# Designing a nanobody against a Curtobacterium DUF2922 protein

The target is a DUF2922 domain-containing protein from Curtobacterium, possibly just one domain of it: MADPIFEQVFTVARGDEAITSYQMTQAKAEADLARVQAAMVTASLTPDIVLATVEKTTTYGKPIPITA

The starting binder is a 121-residue nanobody (VHH): QVQLVESGGRLVQTGGSLRLSCAASGDTSSIYTEGWFRQAPGKEREFVAAIAGRLGSTYYADSVAGRFTISRDNAKNTVALQMNSLKPEDTAIYYCAAIVRRSRSDSAVYWGQGTQVTVSS

The two are predicted to dock like this:
Amino acid sequence: MADPIFEQVFTVARGDEAITSYQMTQAKAEADLARVQAAMVTASLTPDIVLATVEKTTTYGKPIPITA
Amino acid sequence: QVQLVESGGRLVQTGGSLRLSCAASGDTSSIYTEGWFRQAPGKEREFVAAIAGRLGSTYYADSVAGRFTISRDNAKNTVALQMNSLKPEDTAIYYCAAIVRRSRSDSAVYWGQGTQVTVSS
């Protein structure tokens, strides 16, 4: 059995929910933050969103042979 | 409290370049995102460019991408907008904005007074 793989990924959050795609780098998630904050300010909304980190866990099942 | 003062707006010819500056003072340590907006006569205010985070990640409106560059000078507490290949459509009052985050649930947006940019034919 393969052990889980743990990775840290980045997103933009509002409250407890991610509201943008997960990004592998903080810089890309910061660009998403700037984009969404700009949209909120344009709509006269308070930009109450934050940069966040999320632990990504990957688990692989057992290999299944491919037969000819 | 954060105070923002824009400078550098003036009359320039089509195809010209101009550099705007935004000086921040007051409680600037909590500023997370800075940006530029603009408003032309008879139009709604529109987003131009933003720079966010410690890494200085940038985002641009489609209408200015490739022509304008936002940058930060943390030593001077200033944000600049380098505007190249200017068009008459870029004529507007340009406003600097800063988003200050003081706590998990406390955010505020601060605005400067604006600086006029006029691009002539």

At the outset, the binder's CDR2 lies against helical target residues from Q26 to R35, CDR1 touches target L33 and Q37, and framework aromatics cover target A38 and V41. CDR3 reaches target Q37, P47 in a loop and V50 in a strand.

All structures and binding changes here are computed, not measured. Numbering is sequential along each chain, with no antibody scheme. Substitutions are always in the binder, and each variant is made from the current lead, initially the starting design.

## The CDRs along the helical face

Problem: Is I99H with R104M, both in CDR3, neutral for binding?

Solution: No, it is predicted to be severely detrimental. I99 packs against target Q37 and P47, while R104 only grazes target D16 and V50. The variant cannot be placed reliably. Polar histidine may suit the proline surface poorly, but either substitution could be responsible.

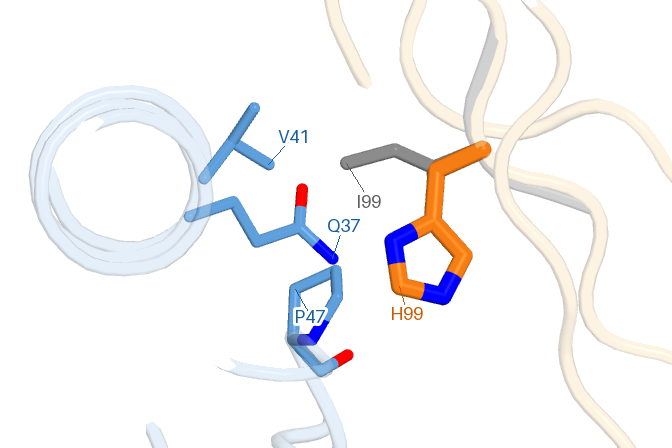
I99H laid onto the earlier design's pose near target Q37, V41 and P47, with the old side chain gray, the new one orange and target residues blue. Here and below, any dashes link polar atoms that lie close in one sampled model; only those that persist from model to model count as bonds in the text.

Problem: What affinity change is expected from Y32G in CDR1 with L55W in CDR2?

Solution: None to speak of is expected. G32 gives up tyrosine's contact with target L33. W55 covers target Q26, A27 and E30 as leucine does, and the backbones of binder W55 and R54 gain hydrogen bonds to that glutamate. Gain and loss may cancel, and the lead stays.

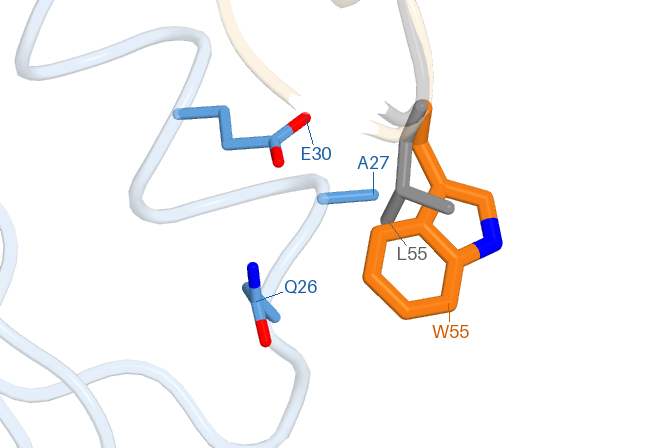
L55W beside target Q26, A27 and E30.

Problem: Is the variant with L55R and S57N expected to bind less well than the current lead?

Solution: Yes, weaker binding is predicted, and the pose becomes uncertain. The pair puts a charge in place of leucine's nonpolar packing and enlarges S57, which hydrogen-bonds to target E30 and the backbone of target A27. Either could disturb the fit.

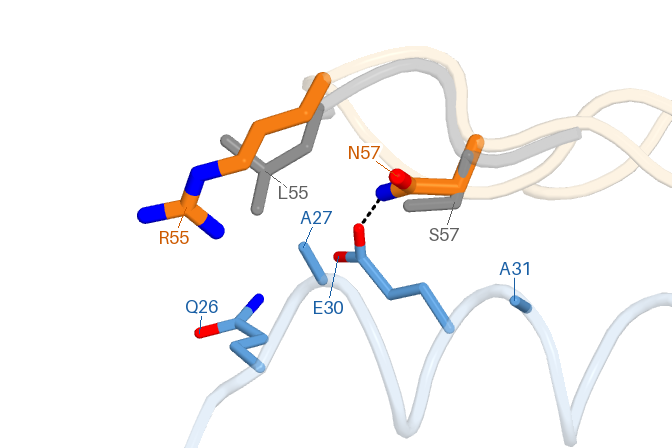
S57N and L55R near target Q26, A27, E30 and A31.

Problem: Rank A52N, in CDR2, against the current lead: which is predicted to bind more strongly?

Solution: The lead is predicted to be stronger. A52 rests against target A34, and no dependable pose emerges with asparagine. A polar amide probably finds little to repay its burial against a methyl group.

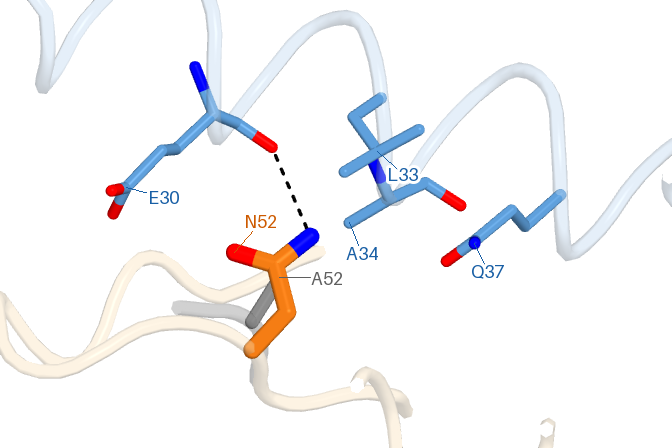
A52N near target E30, L33, A34 and Q37.

Problem: True or false: G56A with I99L is predicted to favor binding.

Solution: False; it is predicted to disfavor binding. G56 only brushes target E30, I99 sits against target Q37 and P47, and the variant has no clear placement. Both substitutions are chemically mild, suggesting that shape or backbone flexibility matters at one position or both.

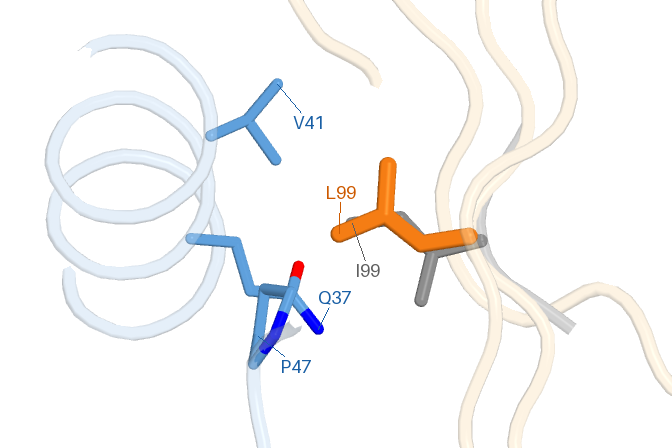
I99L near target Q37, V41 and P47.

## CDR3 and the target's loops

Problem: Is S105R with D106R a neutral change for binding?

Solution: No, it is predicted to be beneficial. Neither original residue holds a steady target contact. R105 now forms a salt bridge with target D16, while R106 just reaches target D48. Backbone hydrogen bonds also appear from binder S107 to target D48 and from binder R54 to target E30. Positive charge plausibly suits these acidic loops, though the credit is shared. This variant becomes the lead.

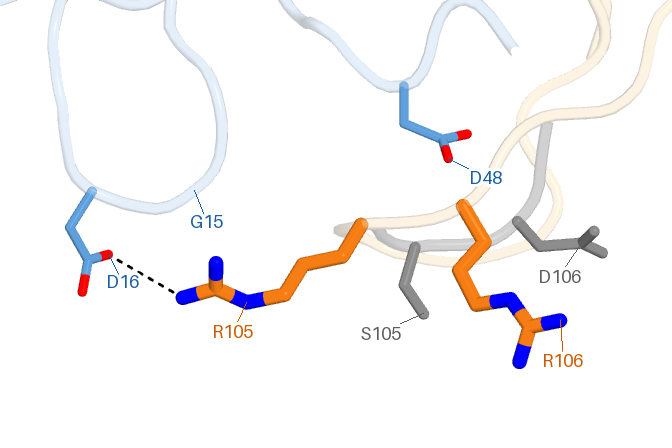
S105R and D106R near target G15, D16 and D48.

## CDR2 and its surroundings

Problem: What is the expected affinity change for S57P?

Solution: A large decrease is expected. Serine's hydrogen bonds to target A27 and E30 give way to a variant with no trustworthy pose. Proline lacks both a hydroxyl and a backbone NH, and its rigid ring may distort the loop.

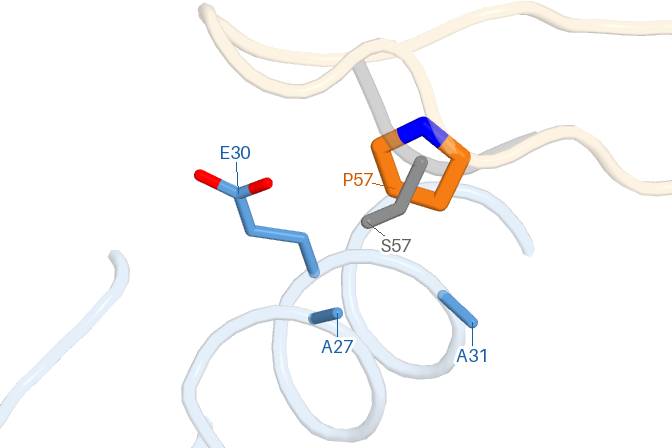
S57P near target A27, E30 and A31.

Problem: Would A52L be expected to bind less well than the current lead?

Solution: No, comparable binding is expected. Leucine keeps alanine's contact with target A34 and adds target E30, which also gains a hydrogen bond from binder Y32. However, binder R54 loses its bond to that glutamate, and binder L55 leaves target Q26 and A27. The extra bulk seems to trade contacts, and A52 stays.

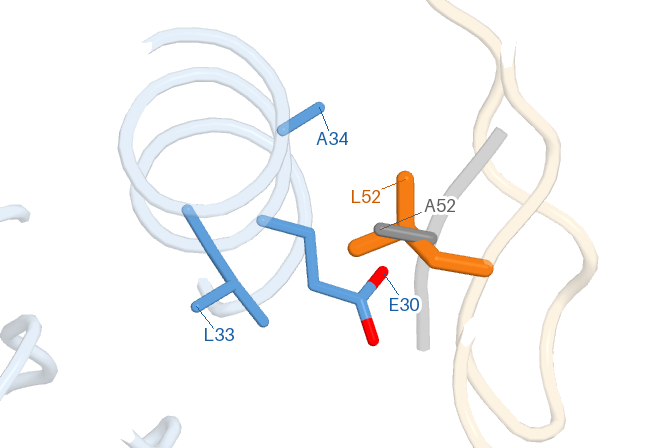
A52L beside target E30, L33 and A34.

Problem: Rank S57G against the current lead: which is predicted to be stronger?

Solution: The variant is predicted to be stronger. Serine's contacts with target A27 and A31 go, but the backbones of binder G56 and G57 now hydrogen-bond to target E30, and binder A52 reaches target L33. Glycine probably lets the loop settle around the carboxylate. S57G joins the lead.

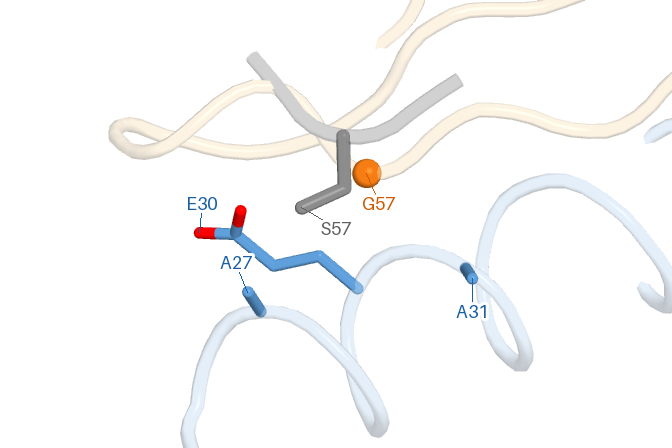
S57G near target A27, E30 and A31.

Problem: True or false: A50S with G57I, both in CDR2, is predicted to favor binding.

Solution: False; weaker binding is predicted. Position 50 skims target A34 either way. I57 packs against target E30 in place of glycine's hydrogen bond, binder R54 loses its own bond, and binder A52 leaves target L33 and A34. Despite new contacts elsewhere, a branched side chain may be displacing the loop, although A50S could contribute.

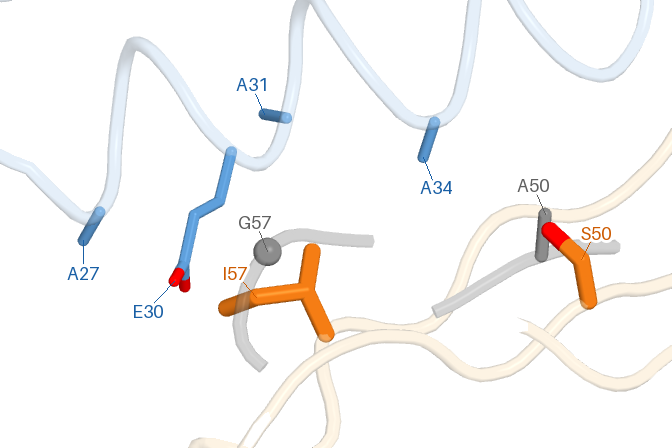
G57I and A50S near target A27, E30, A31 and A34.

Problem: Is Y32T with L55Y neutral for binding?

Solution: No, it is predicted to be beneficial. T32 drops tyrosine's contacts with target L33 and L51. Y55 keeps leucine's packing on target Q26, A27 and E30 and its backbone hydrogen bond, while binder A52 gains contact with target E30. These small shifts do not clearly explain the improvement. Both substitutions enter the lead.

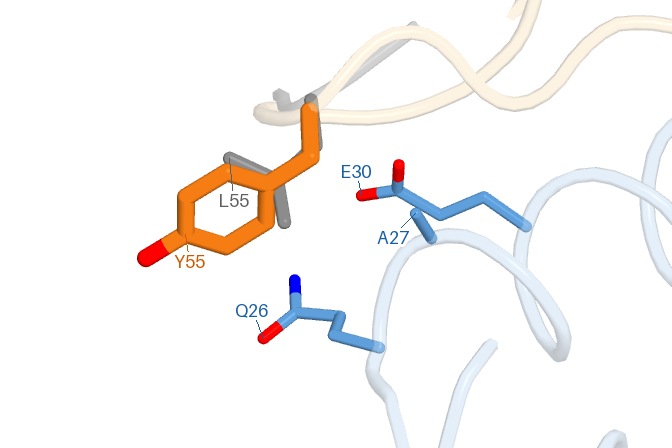
L55Y beside target Q26, A27 and E30.

## The two ends of the interface

Problem: What affinity change is expected from R101G with S107R, both in CDR3?

Solution: A decrease is expected. G101 loses arginine's packing against target V50. R107 lies against target P47 but lacks serine's backbone hydrogen bond to target D48. Either loss could loosen CDR3, and moving an arginine here does not compensate.

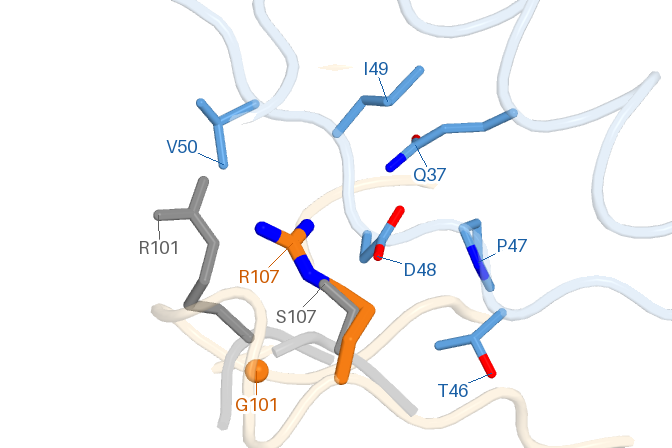
S107R and R101G near target Q37, T46, P47, D48, I49 and V50.

Problem: Is the variant with A52Y and Y55K expected to bind less well than the current lead?

Solution: Yes, much weaker binding is predicted. Y52 exchanges target L33 for A31, K55 makes no lasting contact, and binder residues 54 through 57 all lose their backbone bonds to target E30. Bulk at 52, loss of the ring at 55, or both may pry CDR2 away.

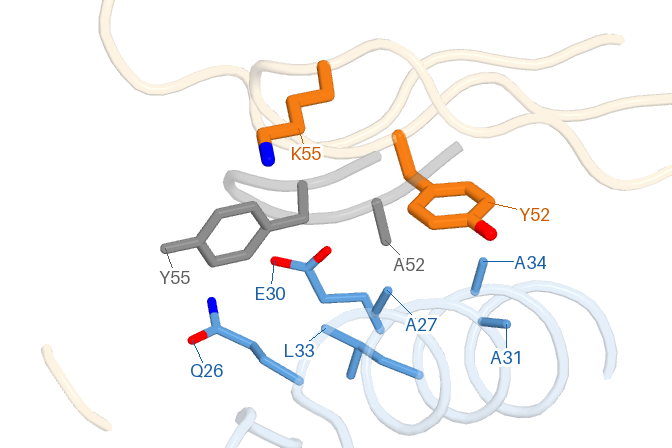
A52Y and Y55K near target Q26, A27, E30, A31, L33 and A34.

Problem: Rank R54I with S107G against the current lead: which is predicted to be stronger?

Solution: The lead is predicted to be stronger. I54 keeps the backbone bond to target E30, but G107 loses the one to target D48 and only grazes target T46 and P47. That loss may matter, as may removing a positive charge near the glutamate. Added packing on target V41 does not offset the cost.

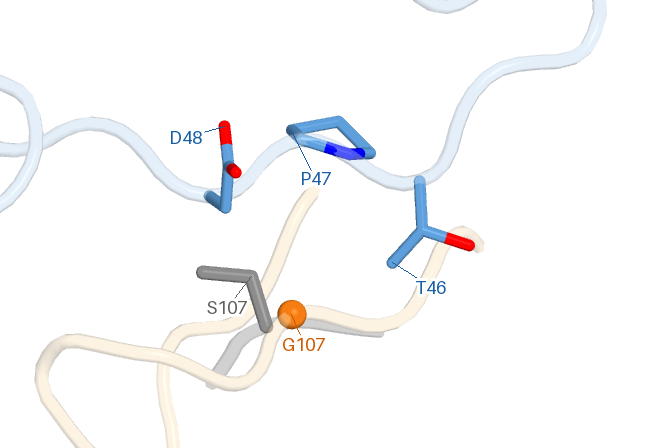
S107G near target T46, P47 and D48.

Problem: True or false: G53R, in CDR2, is predicted to favor binding.

Solution: False; it is predicted to disfavor binding strongly. Like glycine, arginine scarcely touches target E30 and forms no salt bridge. Binder Y55 gains target L51, but binder A52 loses target L33 and A34, suggesting that a side chain at 53 shifts the loop.

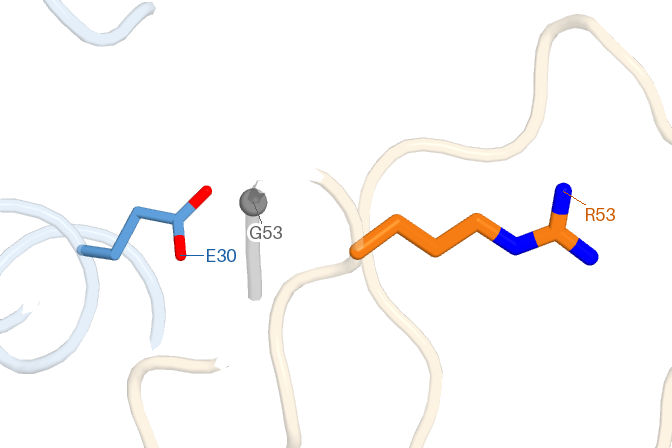
G53R near target E30.

Problem: Is Y55K with G57W a neutral change for binding?

Solution: No, it is predicted to be highly detrimental. Both original residues bond to target E30 through their backbones, and Y55 also covers target Q26 and A27. The variant has no credible pose. Losing the ring at 55 and crowding 57 are both plausible causes.

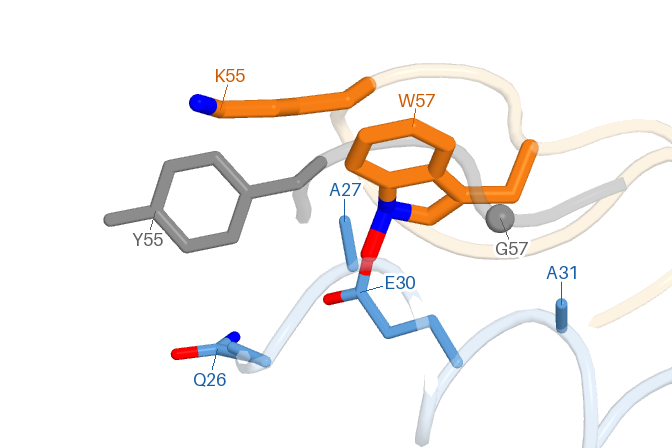
G57W and Y55K near target Q26, A27, E30 and A31.

Problem: What is the expected affinity change for S107Y?

Solution: Essentially none is expected. Tyrosine replaces the backbone bond to target D48 with packing on target P47 and D48 and a hydrogen bond to the backbone of target I49. Binder A52 loses contact with target E30. The exchange looks even, and S107 stays.

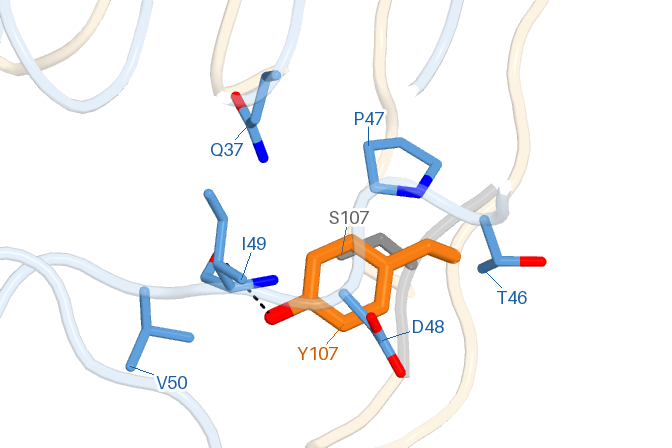
S107Y near target Q37, T46, P47, D48, I49 and V50.

Problem: Would G53M be expected to bind less well than the current lead?

Solution: Yes, weaker binding is expected. Methionine hardly reaches target E30, and binder A52 again leaves target L33 and A34. An uncharged residue repeating arginine's pattern points to size or backbone geometry as the difficulty.

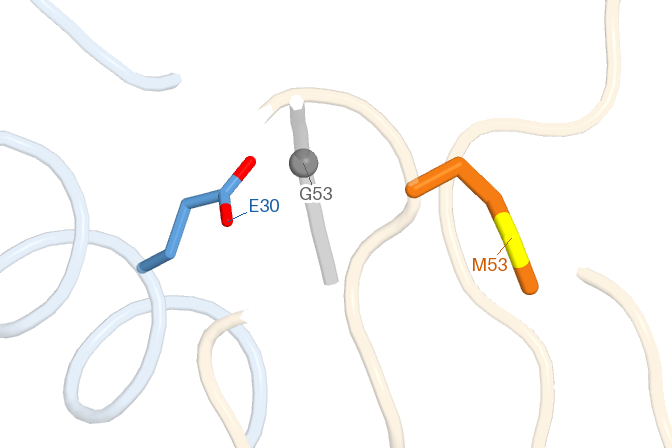
G53M near target E30.

## The whole interface

The best design carries Y32T, L55Y, S57G, S105R and D106R. It is predicted to bind far better than the start, with moderate confidence in the modelled interface.

Its sequence is: QVQLVESGGRLVQTGGSLRLSCAASGDTSSITTEGWFRQAPGKEREFVAAIAGRYGGTYYADSVAGRFTISRDNAKNTVALQMNSLKPEDTAIYYCAAIVRRSRRRSAVYWGQGTQVTVSS

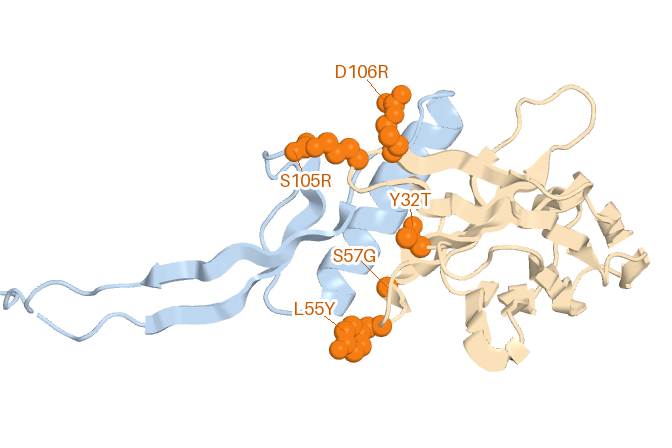
The final complex, with the target pale blue, the binder pale orange and side chains that differ from the start as orange spheres.

The predictions favor a CDR2 whose backbone at 54 through 57 hydrogen-bonds to target E30. They prefer glycine at binder 53 and 57, a nonpolar alanine or leucine at 52, and a hydrophobic or aromatic residue at 55 over target Q26 and A27.

In CDR3, they favor arginines at 105 and 106 near target D16 and D48, and a hydrogen-bonding serine or tyrosine at 107. Binder I99 and R101 are worth keeping against target P47 and V50, though neither is tested alone. Binder T33, F37, F47, Y59, V109 and W111 supply further contacts and remain untested.

The predictions argue against long side chains at binder 53, proline at 57 and asparagine at 52. Bulk at 57, positive charge at 55 and tyrosine at 52 also look unfavorable, although that evidence comes only from paired substitutions.